The target is a transcriptional regulator from Aeromonas, possibly a single domain of it: MTAQPTHINLLNHHAAKRLRQLREQLDLSRPKFADLLGIPPTTLKNYELGYREIGGGLLLLIANHPTLNQYSQWLLTGIATPEVQP

The starting binder is a nanobody (VHH) of 123 residues: QVQLVETGGGLVQPGGSLRLSCTASGFTVNFNAMNWVRQAPGKGLEWLSRISAVLGITKYADSVKGRFTISRDNAKNTLYLQMNSLQPDDTAVYFCARLYGAKGVSISDLDSWGQGTQVTVSS

This is the structural model for those sequences.
């Protein structure tokens, strides 16, 4: 059985790439970024590589993060705010 | 619109110090990795230093490590380069530049540049 990419799968693909881009802007390794987010490094790896769909828990952690919340809209939509411009 | 304006260049004697400023508008310095680069007369661009978004992790080229210090003042939306122990080889136009999304530093990935400020180190 062959499944075509769904719209949600494409949205997740782009969000996973933006999650990696955020880590790179912070100059953090994956283990250190996982520590900052409060999740296991293997979970973050699976999000970044697309092996695991980005879950609502991660989105809530970022949106409520004292230093990362400004990236929430960009992570979800790809649309930059004045603070985070591509 | 994004704009970067460098100031603080000038003539200084060898061994002297200068502090360069880069004032940003249209984006927030704290949420973007920021860089200093320079171009010496007749030479290509040389990356000098980077400060990471939010956490402020700093990196330096070997040629300036220990002499130059990158910093920022988020309240003034301004990036700084403190340059000590200047030598004639430091004579160049100095630019600040925004970097978005890059893992390392590549000059081809820098997407916003100021007009530059001239630093001349001469007796």
């Amino acid at each position: 059985m062959t499944a075509q990419p769904t719209h949600i799968n494409l949205l997740n693909h782009h969000a996973a790439k933006r999650l990696r881009q955020l880590r790179e802007q912070l100059d953090l390794s994956r283990p250190k970024f996982a520590d900052l987010l409060g999740i296991p490094p293997t979970t973050l790896k699976n999000y970044e590589l697309g092996y695991r769909e980005i879950g609502g828990g991660l989105l809530l952690l970022i949106a409520n993060h004292p230093t990362l919340n400004q990236y929430s809209q960009w992570l979800l939509t790809g649309i930059a705010t004045p603070e985070v411009q591509p | 619109q994004v704009q970067l304006v460098e100031t603080g260049g000038g003539l200084v004697q060898p061994g002297g110090s200068l502090r360069l400023s880069c004032t940003a508008s249209g984006f927030t310095v704290n949420f973007n990795a920021m860089n200093w680069v320079r171009q010496a007369p007749g030479k290509g661009l040389e990356w000098l230093s980077r400060i990471s978004a939010v956490l402020g992790i700093t990196k330096y080229a070997d040629s300036v490590k220990g002499r130059f210090t990158i910093s920022r003042d988020n309240a003034k939306n301004t990036l700084y380069l403190q340059m000590n122990s200047l030598q004639p080889d430091d004579t160049a136009v100095y630019f600040c530049a925004r970097l978005y999304g890059a893992k390392g530093v590549s000059i081809s990935d820098l997407d916003s540049w100021g007009q530059g400020t001239q630093v001349t180190v001469s007796s």

Residues are numbered sequentially along each chain, not by an antibody scheme. The site includes the end of a target helix (Glu24, Gln25, Leu26), the loop after it (Asp27, Leu28), and a neighbouring patch around Gln70, Tyr71 and Glu83. The nanobody meets it with its three binding loops, CDR1, CDR2 and CDR3.

All structures and binding effects described here are inferred by computation, not observed in experiments. Each trial makes one or more substitutions in the running best, which is initially the starting binder.

Q: In CDR2, Arg50 forms a salt bridge with target Asp27 and a hydrogen bond to the Glu24 backbone, while binder Val54 rests against target Leu26, Thr67 and Tyr71. What does R50Y+V54L do?

A: The pair ranks far worse and is dropped. No reliable bound structure emerges. Losing the positive charge near Asp27 or crowding the valine's niche could be responsible, but this trial cannot separate the two.

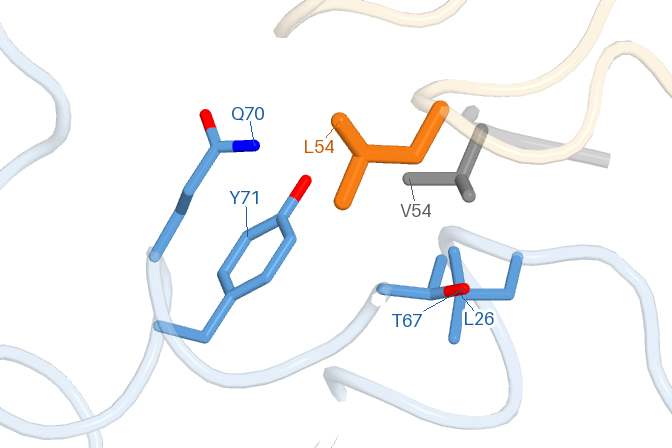
V54L is shown near target Leu26, Thr67 and Tyr71, with the old side chain gray, the new one orange and target residues blue. Here and below, any dashes link polar atoms that lie close in one sampled model; the text counts only contacts that most of the models share.

Q: Tyr100 in CDR3 only grazes target Gln25 and Gln85. How does Y100F fare?

A: Predicted binding is about the same, so the tyrosine stays. Phe100 lies against target Val84, and the missing hydroxyl seems to matter little.

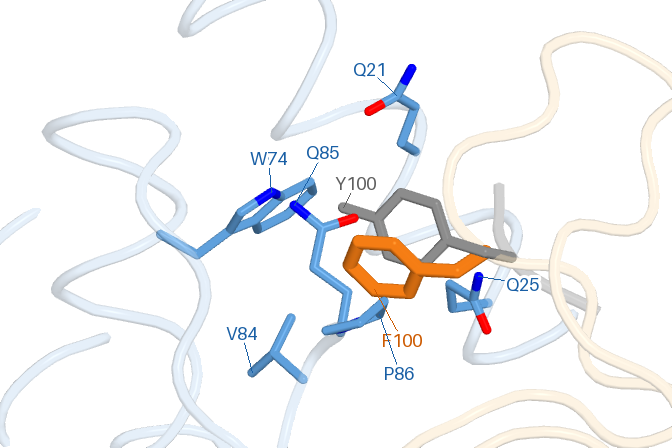
Y100F is shown with target Gln25, Val84 and Gln85.

Q: Ser52 in CDR2 sits against target Leu26 and Asp27. What follows from S52D?

A: The variant is predicted to bind far more weakly and is set aside. Its placement on the target is uncertain. Aspartate probably brings too much bulk to a close contact, and its negative charge may also repel Asp27.

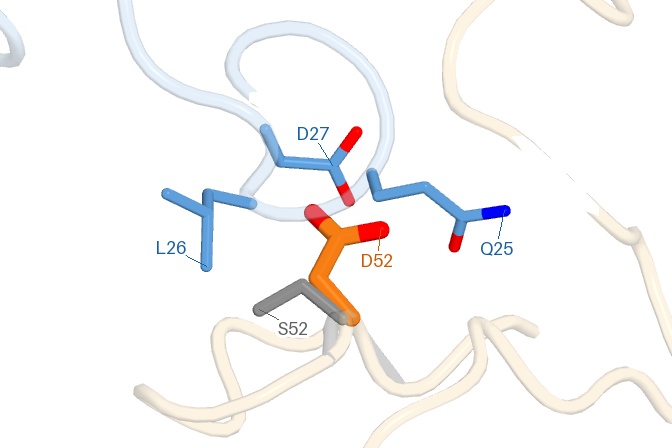
S52D is overlaid on the earlier design's pose, beside target Gln25, Leu26 and Asp27.

Q: Phe31 in CDR1 contacts target Gln70, Tyr71 and Glu83, and its backbone hydrogen-bonds to Tyr71. What is the effect of F31I?

A: It ranks worse, and Phe31 remains. The new contacts cannot be assigned with confidence. Isoleucine is also hydrophobic, but its branched shape probably fits this patch less well than a flat phenyl ring.

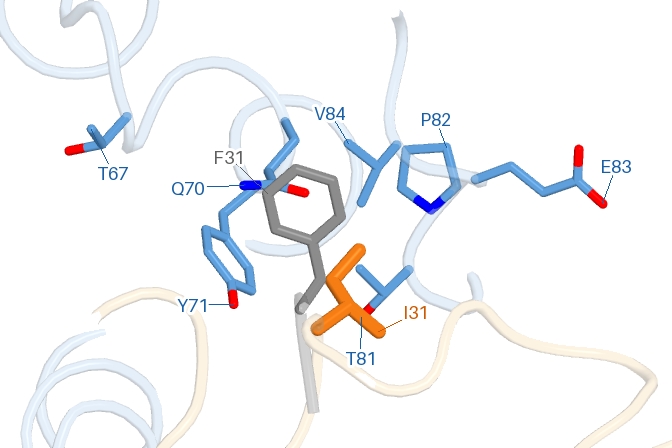
F31I appears among target Gln70, Tyr71 and Glu83.

Q: F31N+K103G replaces the same phenylalanine along with Lys103 in CDR3, which lightly brushes target Glu24. How does the pair compare?

A: It ranks far worse, yields no dependable complex and is discarded. A small polar asparagine would plausibly lose the ring's packing against target Tyr71, although this trial alone cannot apportion the blame.

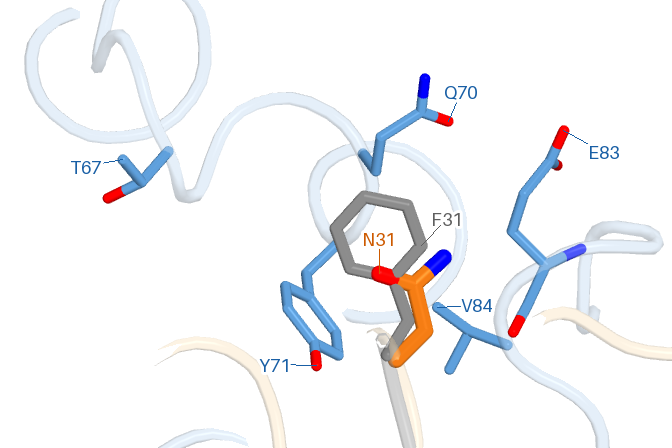
F31N is placed on the earlier design's pose, near target Gln70, Tyr71 and Glu83.

Q: Lys59 in CDR2 makes only marginal contact with target Asp27. What happens with K59R?

A: The design is predicted to bind more tightly and becomes the running best. Arg59 lies against Asp27 and forms a salt bridge with it. Both side chains are positive, so the gain probably comes from arginine's longer reach and its broad guanidinium group, which pairs well with a carboxylate.

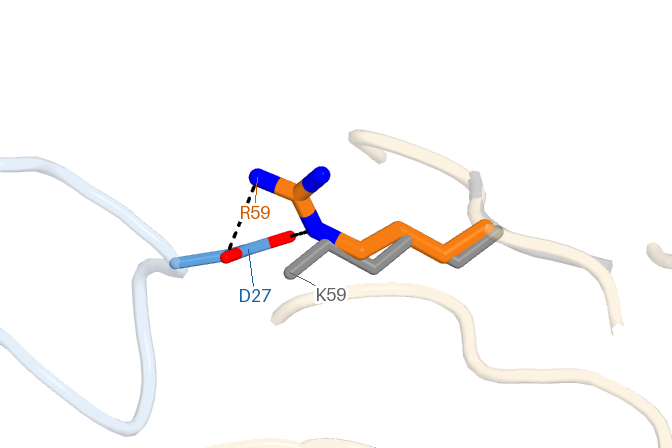
K59R is shown beside target Asp27.

Q: Binder Phe31 still meets target Gln70, Tyr71 and Glu83. Binder Ser52 touches target Leu26 and Asp27, and now also hydrogen-bonds to the Leu26 backbone. What does F31W+S52V bring?

A: Predicted binding is far weaker, with no trustworthy pose, and neither substitution is kept. Tryptophan may be too large for the phenylalanine's place, while valine adds bulk and lacks serine's hydrogen-bonding hydroxyl. Either or both could account for the loss.

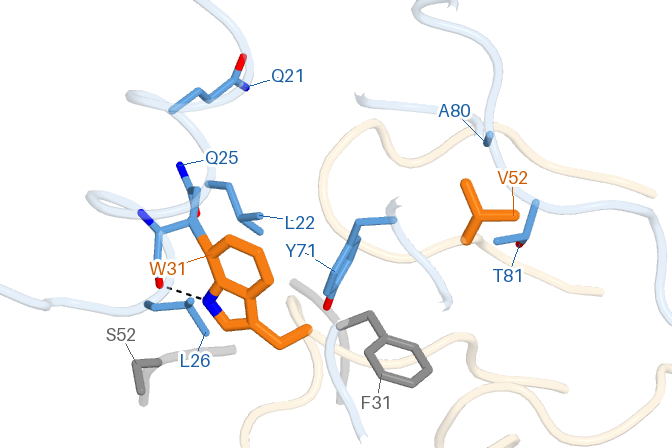
F31W+S52V is shown with target Gln25, Leu26, Tyr71 and Ala80.

Q: Val54 in CDR2 nestles against target Leu26 and Tyr71. Where does V54F rank?

A: It ranks far worse, so valine stays. The variant has no well-defined position on the target. Both larger residues tried here, leucine in a pair and phenylalanine alone, accompany large losses, which suggests a hydrophobic niche with little spare room.

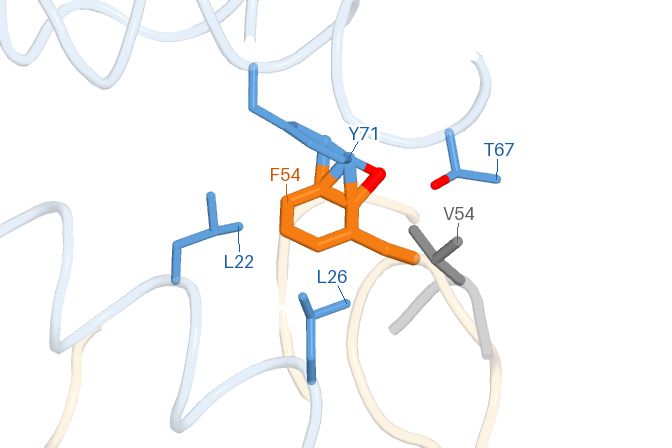
V54F appears beside target Leu22, Leu26, Thr67 and Tyr71.

Q: Ile57 in CDR2 leans on target Asp27. What comes of I57V?

A: Far weaker binding is predicted, and the substitution is dropped. The shorter side chain may lose its contact with the target loop, but no reliable structure is available to explain so large an effect from one carbon.

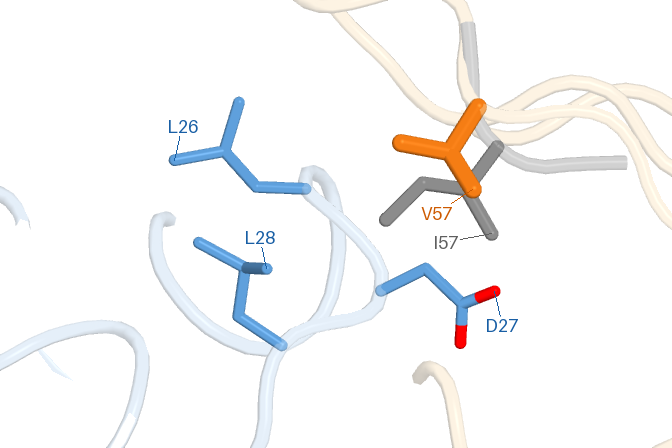
I57V is shown with target Leu26, Asp27 and Leu28.

Q: Ala53 in CDR2 lies against target Gln25, and their backbones share a hydrogen bond. How does A53H fare?

A: The variant ranks far worse and is not kept. Its bound arrangement is unresolved. A hydrogen bond between backbones holds the chains close together, probably leaving too little space for a histidine ring.

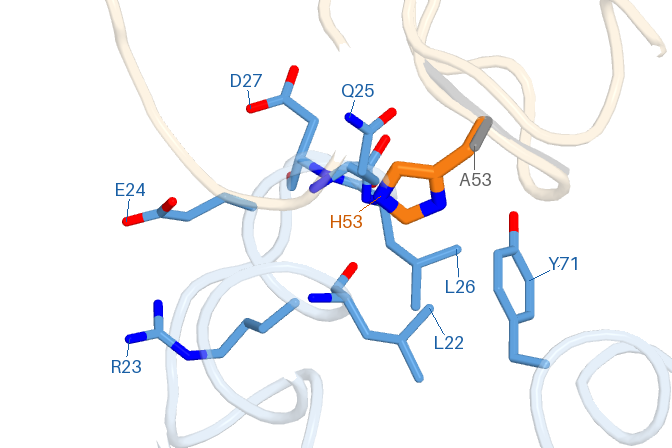
A53H is overlaid on the earlier design's pose, near target Gln25, Leu26 and Tyr71.

Q: Gly101 in CDR3 skims target Gln21, Glu24 and Gln25. What does G101E do?

A: It is predicted to bind far more weakly, without a convincing pose, and glycine remains. Glutamate may be repelled by Glu24, or the loop may need glycine's small size and backbone freedom.

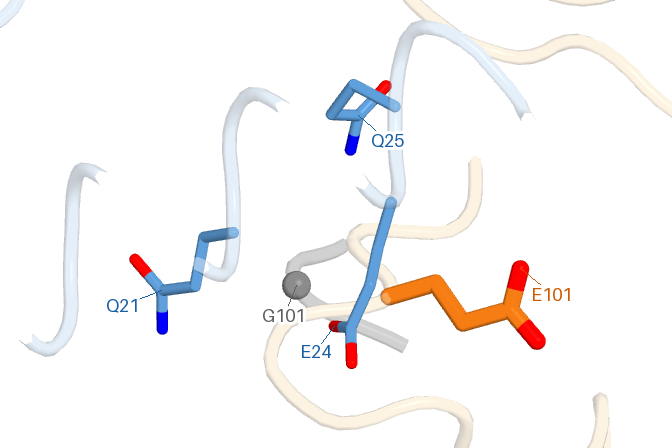
G101E is placed on the earlier design's pose, beside target Gln21, Glu24 and Gln25.

Q: Arg98 in CDR3 hydrogen-bonds to the backbone of target Gln85 and Pro86 and rests against Pro86. What is the result of R98F?

A: The ranking is essentially unchanged, and the running best keeps Arg98. Phe98 has no steady target contact, and the nanobody shifts. Among other changes, binder Phe31 trades target Glu83 for Ala80, binder Arg50 gains a hydrogen bond to the target Glu24 backbone, and binder Arg59 loses its salt bridge. The gains and losses may roughly cancel.

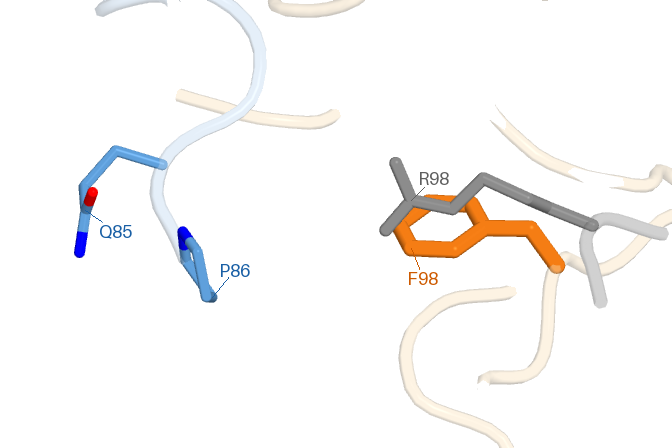
R98F is shown near target Gln85 and Pro86.

Q: Asn32 in CDR1 makes a hydrogen bond to the backbone of target Glu83. How does N32W compare?

A: It ranks better and is carried forward. Trp32 gives up that bond and only lightly touches target Gln25, Trp74 and Ala80. Next to it, binder Phe31 leaves target Glu83 and gains packing against Trp74 and Ala80, while binder Leu55 gains contact with target Leu26. The benefit may therefore be largely indirect, with the big ring helping other hydrophobic side chains settle onto the target.

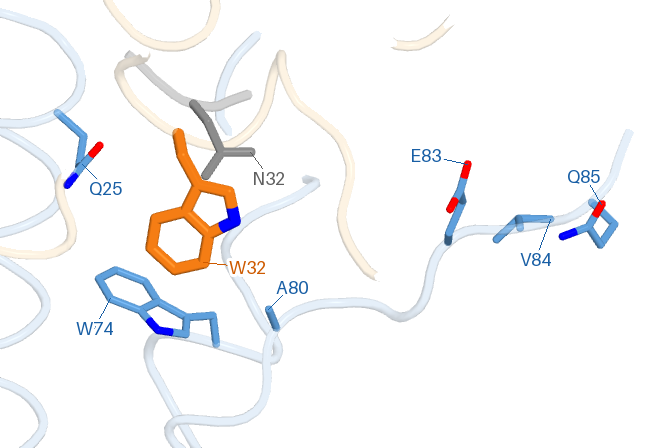
N32W appears among target Gln25, Trp74, Ala80 and Glu83.

Q: Binder Lys103 still has only slight contact with target Glu24. What does K103G do alone?

A: Predicted binding hardly changes, and lysine stays. The Gly103 backbone hydrogen-bonds to Glu24, and binder Ala102 meets target Gln21, so added contacts need not bring a gain. The result also points to F31N as the likely culprit in F31N+K103G, though the running best has changed since then.

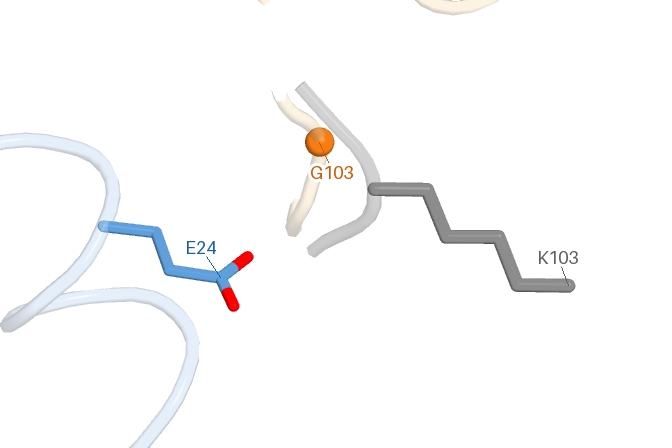
K103G is shown beside target Glu24.

Q: Neither Asp109 nor Leu110 in CDR3 has a steady contact with the target. What follows from D109S+L110F?

A: Tighter binding is predicted, and both substitutions enter the running best. The new residues also lack steady target contacts, but other parts of CDR3 engage more. Binder Leu99 now presses against target Gln25, the backbone of binder Tyr100 hydrogen-bonds to that glutamine, and binder Val105 meets target Glu24. Binder Arg59 loses its packing against target Asp27. The pair may reshape or support the loop, though neither substitution can be credited separately.

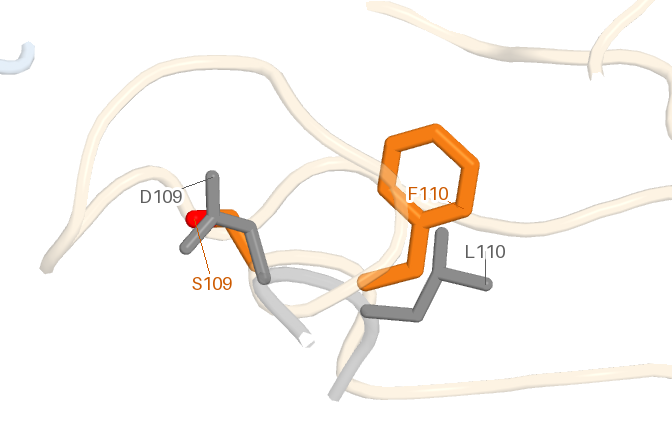
D109S+L110F is shown with no target residue close enough to draw.

Q: Thr28 in CDR1 now just grazes target Pro82 and Glu83, while binder Ser52 touches target Leu26 and Asp27 and bonds to the Leu26 backbone. Where does T28W+S52N rank?

A: The pair ranks far worse and is discarded. Trp28 spreads along the target from Pro82 to Pro86, Asn52 keeps the backbone bond and adds one to Asp27, and binder Lys103 gains contact with target Glu24. However, position 52 no longer packs against Leu26, and binder Phe31, Ala33 and Ile57 lose their packing with target Trp74, Gln25 and Asp27, respectively. The new contacts seem to come at the expense of the central fit, and either substitution could be responsible.

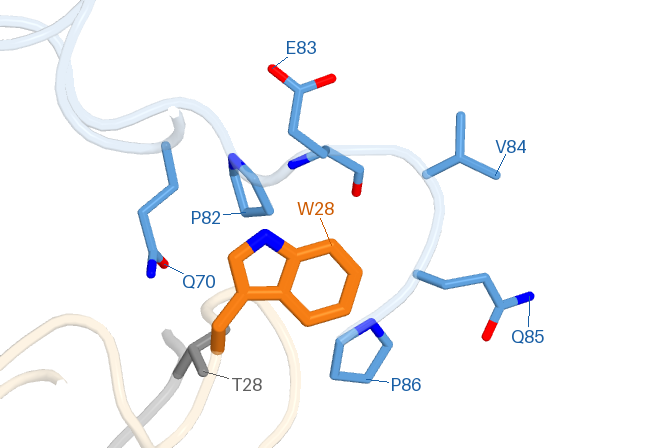
T28W is shown with target Gln70 and the stretch from Pro82 to Pro86.

Q: In the running best, Trp32 of CDR1 lies against target Gln25. What happens with W32L?

A: The variant is predicted to bind far more weakly, so tryptophan is retained. Leu32 still touches Gln25, but that glutamine loses its packing with binder Ala33 and Leu99 and its hydrogen bond to the backbone of binder Tyr100. The broad indole ring probably organizes the binder around Gln25 in a way that smaller side chains do not.

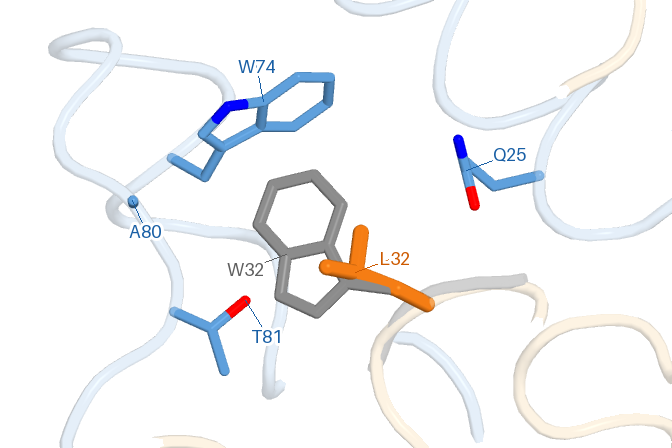
W32L appears beside target Gln25, Trp74, Ala80 and Thr81.

Q: Binder Ala53 still sits against target Gln25, with a hydrogen bond between their backbones. What is the effect of A53Q?

A: It ranks far worse, gives no reliable complex and is dropped. Flexible glutamine fares much as histidine does, which supports the inference that this position has room only for a small side chain.

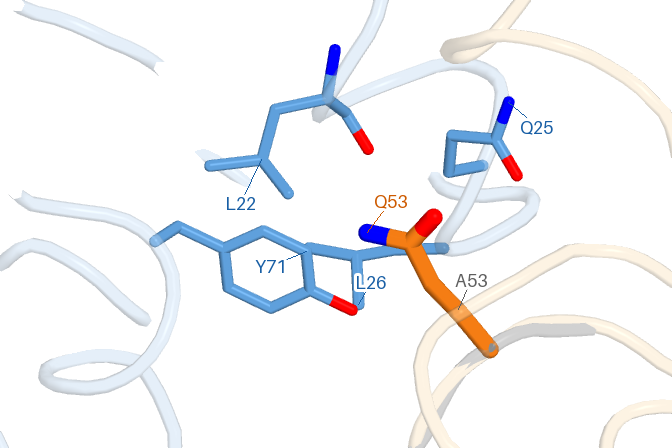
A53Q is overlaid on the earlier design's pose, near target Leu22, Gln25, Leu26 and Tyr71.

The best design overall carries N32W+K59R+D109S+L110F. It ranks far better than the starting binder, and its interface is predicted with confidence. Its sequence is: QVQLVETGGGLVQPGGSLRLSCTASGFTVNFWAMNWVRQAPGKGLEWLSRISAVLGITRYADSVKGRFTISRDNAKNTLYLQMNSLQPDDTAVYFCARLYGAKGVSISSFDSWGQGTQVTVSS

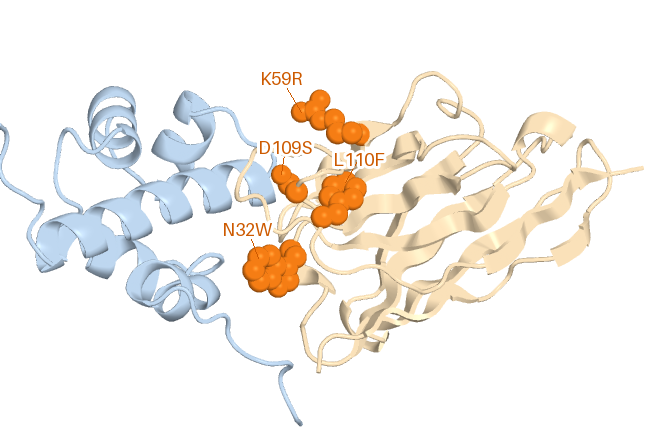
The whole final complex is shown with the target pale blue, the binder pale orange and the side chains that differ from the start as orange spheres.

The predictions favor a binder that closely surrounds target Gln25. In the final design, the backbones of binder Ala33, Ala53, Leu99 and Tyr100 all hydrogen-bond to it, and binder Trp32 lies alongside. Tryptophan is preferred to asparagine or leucine at position 32. Phenylalanine is preferred at position 31, where it covers target Gln70, Tyr71, Trp74 and Ala80. In CDR3, Ser109 and Phe110 are favored as a pair, apparently through their effect on the rest of the loop.

Along target Leu26, Asp27 and Leu28, the predictions favor a snug CDR2, with small Ser52 and Ala53 and hydrophobic Val54 and Ile57. Binder Leu55 adds packing here, though no trial tests it. Target Asp27 suits a positive partner, with arginine preferred to lysine at binder position 59. Binder Arg50 is prudent to keep, although its replacement is tested only in a pair. The single substitutions tried at binder positions 98, 100 and 103 make little predicted difference.

The changes to avoid, by these predictions, are added bulk at binder positions 52 to 54, a shorter side chain at 57, and loss of the aromatic rings at 31 and 32. Acidic residues at 52 and 101, close to target Asp27 and Glu24, are also disfavored. Extra contacts at the edge of the site appear to be a poor trade if they loosen the fit around target Gln25, Leu26 and Asp27.